Substitutions in a minibinder against a HicB-like antitoxin

The target was a protein from an unclassified Oribacterium that contains a HicB-like antitoxin domain, and the sequence used may represent only one domain. Its binding site combined a helix bearing nonpolar and acidic side chains, a neighboring strand and an acidic loop.

Target sequence: MAETNIVYPVIIKKDGDTYLVYVPDFDGMTEGTSLANAIEMARDYIGLACLEFDDRKEALPKMSTAEQAKMLAKEKADDEEFAFSDGEVTYVDLNLPKYKAQVRNQSVKKNCTLPQWLSEEAEEAGINFSKVLQDGLIAILRSRA

Starting binder, 93 residues: SRRARLKLAINRLRFLLRRIYYFGQYDPVDEILDLLEEFVEEFDIDDEEIEEILEELREAVEDLKEGNNPRDIESYERLLELLERLEEIVERQ

Folding the sequences together gives this model.
Amino acid sequence: MAETNIVYPVIIKKDGDTYLVYVPDFDGMTEGTSLANAIEMARDYIGLACLEFDDRKEALPKMSTAEQAKMLAKEKADDEEFAFSDGEVTYVDLNLPKYKAQVRNQSVKKNCTLPQWLSEEAEEAGINFSKVLQDGLIAILRSRA
Amino acid sequence: SRRARLKLAINRLRFLLRRIYYFGQYDPVDEILDLLEEFVEEFDIDDEEIEEILEELREAVEDLKEGNNPRDIESYERLLELLERLEEIVERQ
């Protein structure tokens, strides 16, 4: 069975009540309210970043090891308050195909304009605008397959 | 430090903008606007370039919301470019 999960090291450092997260291979930062939340935020950060790489048609960054992640943290010019070189490293995995599917299934608001008479008559008839739009778009897209 | 706090704020803004674009939801807009206000208020900023970028960011976020298309690629690319410019300035601090 082919491996579908991607994996990246993250560095987590507690700062007061906040868990700071550094993602070396994406040069990214995020934060969480607990260790578990920080790992979840790291996974979400990686997922969103990967979608951006895919949109740009660029290869994903190569996975660093924990040692390489610490070296990258040290090489980055961090302020002393957020020195991630002394943080704890953990590996975070992500099922990227599943994450992409999750994004694709989200409802998106669209703004549109209709002739006034049509809008008023549709409202009086109790028509669900969103359903009509969705059904119509699906039918058109299927006819173009 | 001030620089570290600014870098964290920029990264949080980028994350929230990505969520708007990829998930197609405006939920993060209020948090973005709050962060932009905090940026001006808490980080004793008298740099005209930074003030201009923050105003452009605020205006672009409001335009994105008014357009009622959270996945407008041109708005998204403009916002990311403004954040990159802001990040470059903060790195010089």

All structures and outcomes described here were predicted by computation, and none was measured experimentally.

The binder's first helix made most of the starting contacts, running from the target's loop at D78 and D79, past M29, to the helix spanning M41 to D55. Each mutant was made from the best design so far, called the parent, and replaced it only if predicted to bind better.

1. The first mutant changed R to H at position 18, in the binder's first helix, where arginine lay against target L48 and formed a salt bridge with E52. The verdict was reduced predicted binding. Histidine still touched L48 but offered E52 only a hydrogen bond, and binder Y76 lost its own bond to E52. A shorter, largely neutral side chain probably suited this acidic neighbor less well.

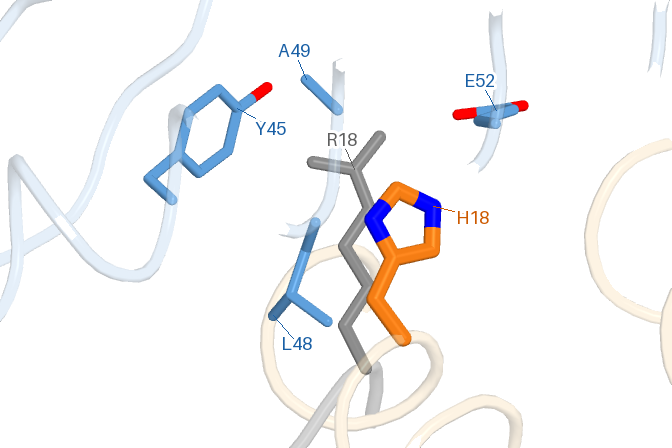
R to H at binder position 18, with the old side chain in gray, the new one in orange and target Y45, L48, A49 and E52 in blue. Here and below, any dashes link polar atoms that lie close in one sampled model; only those that persist from model to model count as bonds in the text.

2. The binder was altered by N to S at position 68, a loop residue that rested on target N111. Its predicted grip was kept as it was. Serine found no lasting partner, and binder P70 left target V108, suggesting that these loop contacts contributed little.

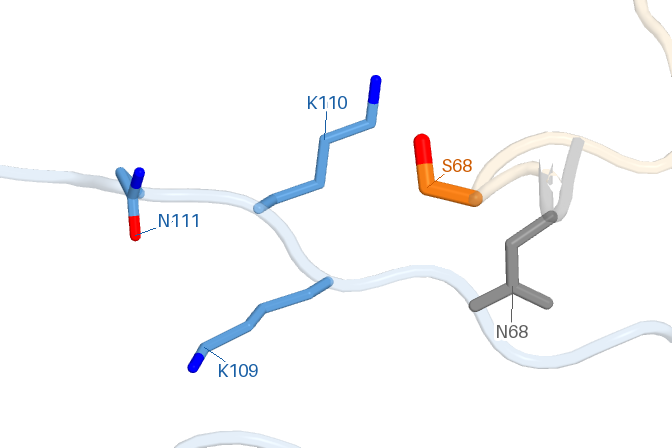
N to S at binder position 68, with target K109, K110 and N111.

3. In the same loop, N to Q at position 69 lengthened a side chain that hydrogen-bonded to target K110. In essence, this moved predicted binding neither up nor down. Glutamine lost the bond, and binder N68 and P70 lost their contacts too, again implying that the loop was a minor anchor.

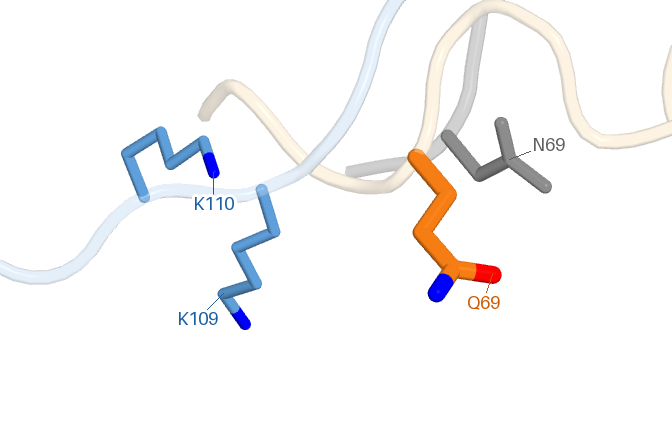
N to Q at binder position 69, with target K109 and K110.

4. The substitution R to F at position 18 put an aromatic ring where arginine had met target L48 and E52. This mutant's modelled grip was looser than the parent's. Phenylalanine touched both residues but could not form a salt bridge. As with histidine, a ring apparently failed to replace arginine's reach and charge.

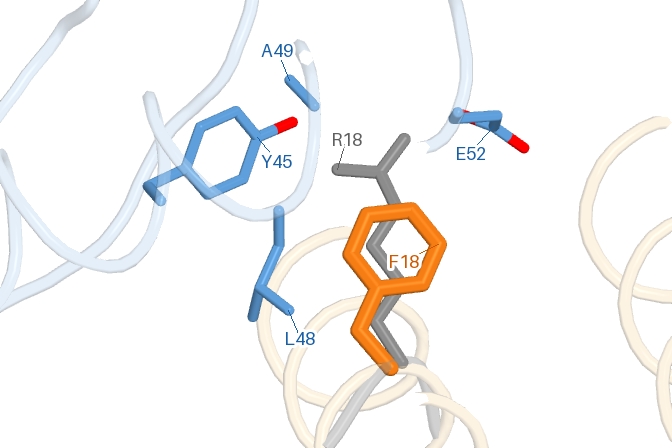
R to F at binder position 18, with target Y45, L48, A49 and E52.

5. Near the start of the first helix, R to K at position 3 replaced an arginine paired with target D79. It left the binder's predicted hold as it was. Lysine made no persistent contact, and the salt bridge from binder K7 to target D78 also vanished, so neither charge pair seemed essential.

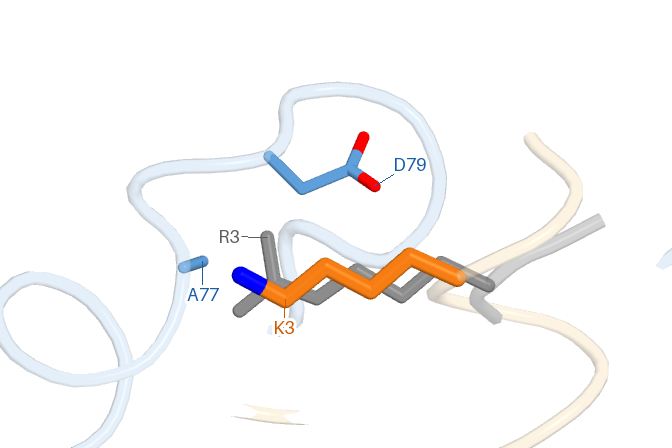
R to K at binder position 3, with target A77 and D79.

6. At the helix's other end, Y to T at position 22 removed a ring that covered target L48, L51, E52 and D55 and hydrogen-bonded to D55. Compared with the parent, the mutant showed a loss of predicted affinity. Threonine reached only L48 and was probably too small to cover this stretch of the target helix.

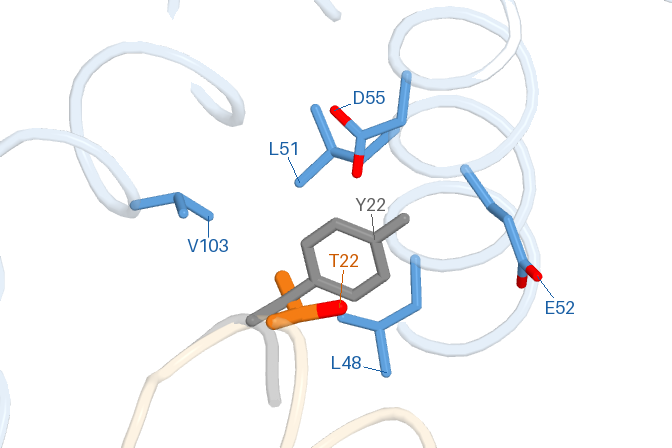
Y to T at binder position 22, with target L48, L51, E52, D55 and V103.

7. This mutant combined Y to F at position 22 with Y to L at position 26. The former removed the hydroxyl bonded to target D55, while the latter replaced a second-helix residue with no regular target contact. The verdict was improved predicted binding, and the mutant became the parent. F22 kept the ring's packing, and L26 stayed clear of the target. Binder K7 traded target D78 for M29 and the backbone of K76, while binder R18 lost its salt bridge. The hydroxyl appeared dispensable, but neither substitution could be credited alone.

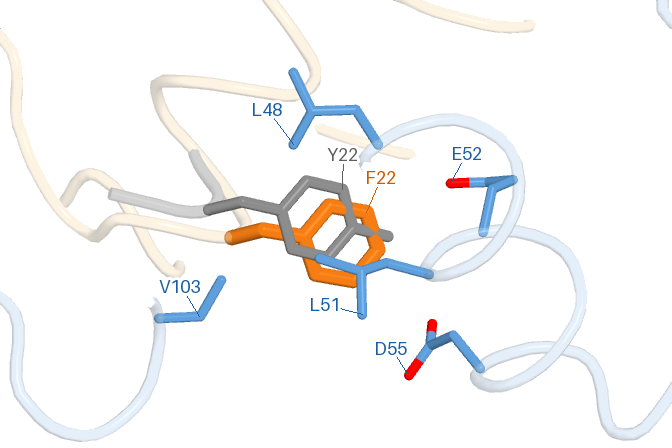
Y to F at binder position 22, with target L48, L51, E52, D55 and V103.

8. Next, L to M at position 8 was paired with F to L at position 22. Binder L8 had rested on target M29 and T30, and F22 on L48, L51, E52 and D55. The binder's predicted grip was loosened by these alterations. Methionine kept the same partners, but L22 missed target L51 and the binder shifted on the site. A preference for a ring at position 22 would fit the threonine result too, although methionine might have shared the blame.

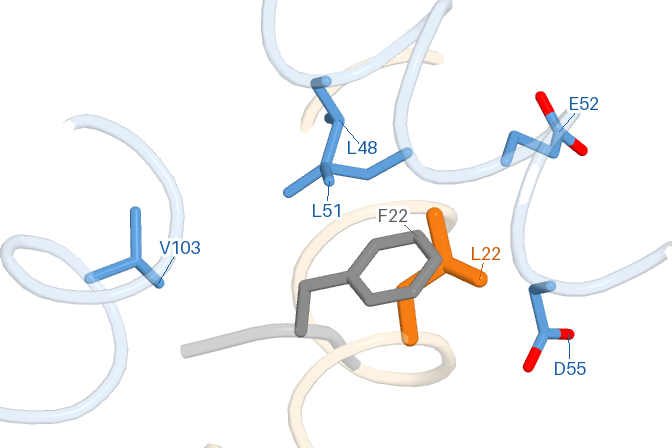
F to L at binder position 22, with target L48, L51, E52, D55 and V103.

9. The substitution Y to A at position 21 shortened a first-helix residue that only grazed target D55. In essence, it pushed predicted binding sharply downward. Alanine had no stable target contact, and binder Y76 lost its packing and hydrogen bond with target E52, although binder R18 regained its salt bridge. The direct contacts did not explain so large a loss. The tyrosine may have supported the binder's fold or positioned its neighbors.

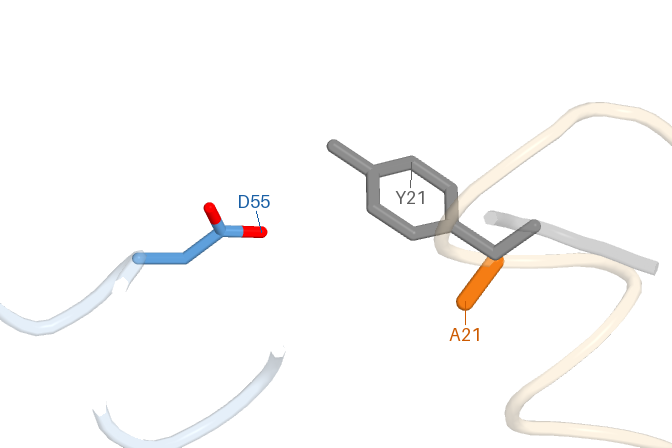
Y to A at binder position 21, with target D55.

10. This mutant joined K to M at position 7 with Y to H at position 76. The lysine had touched target M29 and bonded to the backbone of target K76, while the tyrosine, in the binder's fourth helix, had leaned on target E52 and hydrogen-bonded to it. The mutant's computed grip was looser than before. Methionine merely brushed M29, histidine made no lasting contact, and binder N11 lost its hydrogen bonds to target M29 and Y45. Lost polar contacts were a likely cause, but the two effects could not be separated.

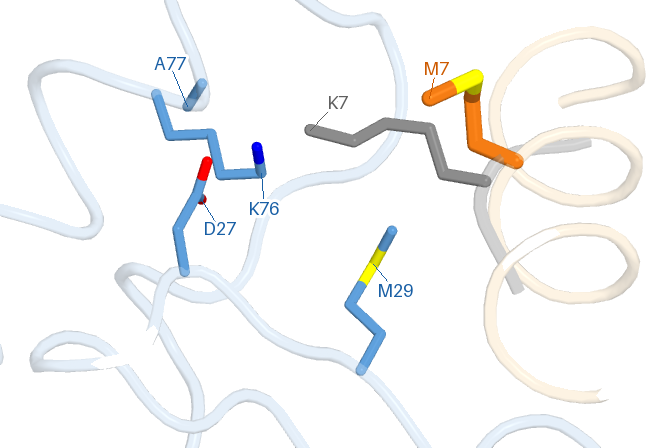
K to M at binder position 7, with target D27, M29, K76 and A77.

11. Midway along the first helix, F to R at position 15 replaced a ring lying on target M41, D44, Y45 and L48. It left the predicted hold about as it was in the parent. Arginine retained only M41, while binder R19 took over from F22 in contacting target L48. The contacts did not readily explain why so much packing could be spared.

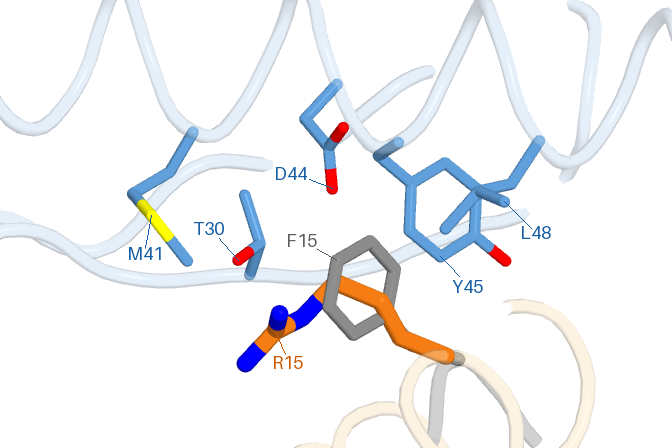
F to R at binder position 15, with target T30, M41, D44, Y45 and L48.

12. The substitution A to V at position 4 enlarged a first-helix residue in faint contact with target M29 and D79. Compared with the parent, the mutant showed a gain in predicted affinity, and it was carried forward. Valine lightly touched target L20, M29, E80 and F82, and binder R3 gained a salt bridge to target D78. The added methyl groups probably filled a mostly nonpolar space more fully.

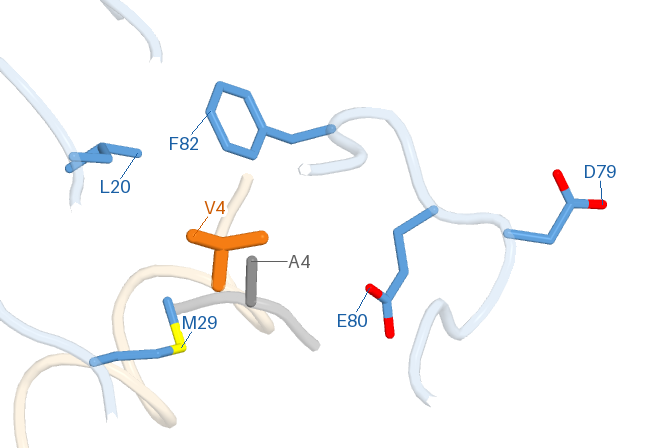
A to V at binder position 4, with target L20, M29, D79, E80 and F82.

13. R to K at position 3 was tried again, now that the arginine lay against target D78 and formed a salt bridge with it. The verdict was essentially unchanged predicted binding, so arginine stayed. Lysine preserved both interactions, suggesting that either positive side chain would serve.

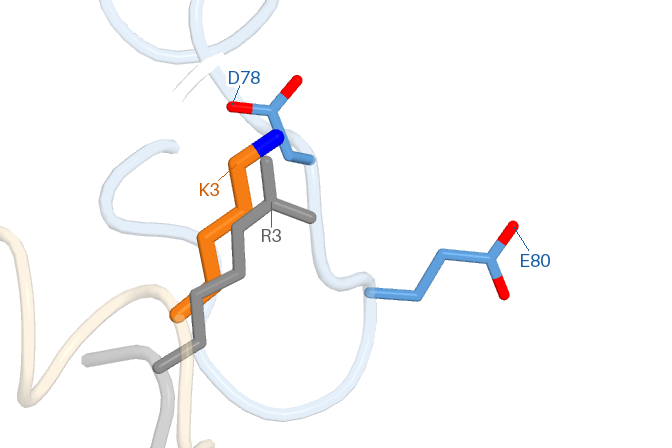
R to K at binder position 3, with target D78 and E80.

14. The binder was altered by K to R at position 7, where lysine now touched target M29 and paired with D78. Its predicted grip was thereby tightened, and this mutant became the parent. Arginine kept the M29 contact, formed a salt bridge with target D27 and hydrogen-bonded to the backbones of target D27 and K76. Its broad guanidinium group probably helped by linking two separate segments of the target.

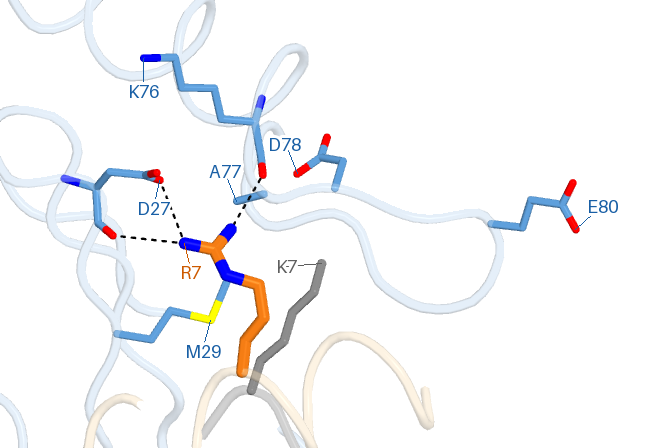
K to R at binder position 7, with target D27, M29, K76, A77, D78 and E80.

15. The substitution R to H at position 7 replaced that arginine, which engaged target D27, M29 and K76. In essence, it pushed predicted binding downward. Histidine kept only M29, and binder V4 and L8 lost contact with target F84 and L20, respectively. It seemed to lack the length and charge for the polar network, and a new salt bridge from binder E91 to target K76 did not compensate.

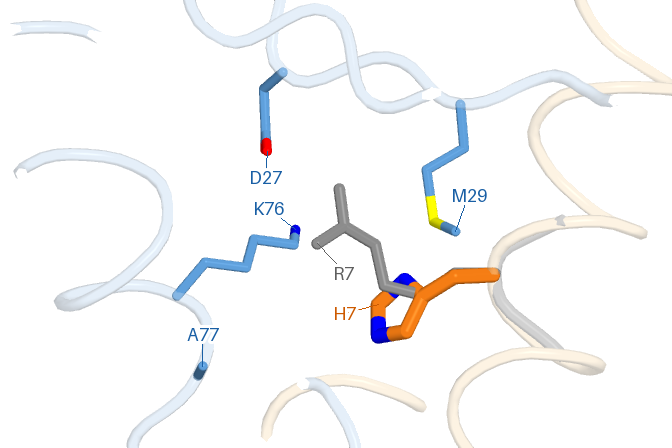
R to H at binder position 7, with target D27, M29, K76 and A77.

16. In the third helix, G to R at position 67 added a long side chain where glycine had no consistent target contact. The mutant's predicted grip was no tighter or looser than before. Arginine also found no partner, probably because it lay too far away, and a new hydrogen bond from binder N68 to target N111 brought no evident benefit.

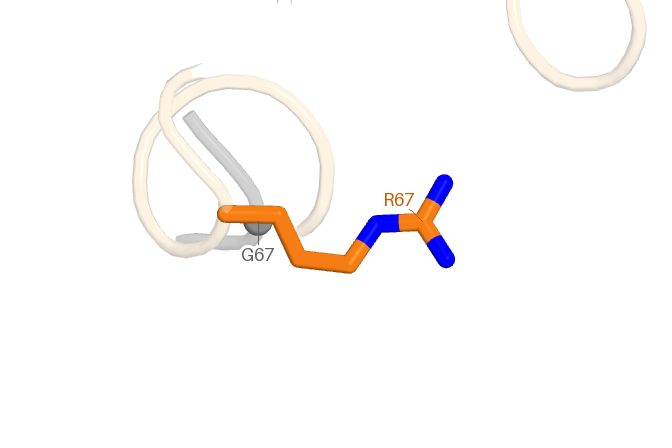
G to R at binder position 67, with no target residue near enough to be drawn.

The best design was mutant 14, which was predicted to bind far better than the starting binder and had a confidently modelled interface. It carried A to V at position 4, K to R at position 7, Y to F at position 22 and Y to L at position 26.

Final binder: SRRVRLRLAINRLRFLLRRIYFFGQLDPVDEILDLLEEFVEEFDIDDEEIEEILEELREAVEDLKEGNNPRDIESYERLLELLERLEEIVERQ

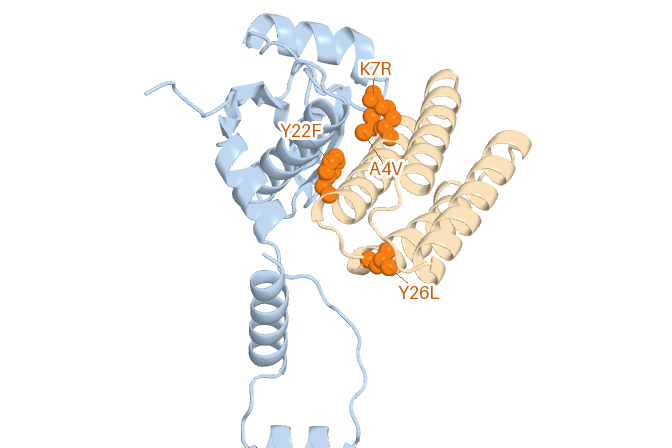
The final complex, with the target in pale blue, the binder in pale orange and side chains that differ from the start as orange spheres.

The predictions favored a binder helix anchored at both ends. At one end, they preferred a compact nonpolar valine at position 4, against target F84, and arginine at position 7, reaching target D27 and the backbone of K76. Binder L8 and N11 lined the target strand around M29, though neither was varied alone. At the other end, they favored arginine at position 18 and an aromatic ring at position 22, over target L48 and E52. Binder F23 extended this packing, and binder Y76 supplied a hydrogen bond to target E52.

Binder positions 3, 15, 67, 68 and 69 tolerated the substitutions tried. The predictions argued against histidine or phenylalanine at position 18, histidine at position 7 and threonine at position 22, and less certainly against the substitutions paired in mutants 8 and 10. Above all, they favored keeping tyrosine over alanine at position 21, despite its slight contact with the target.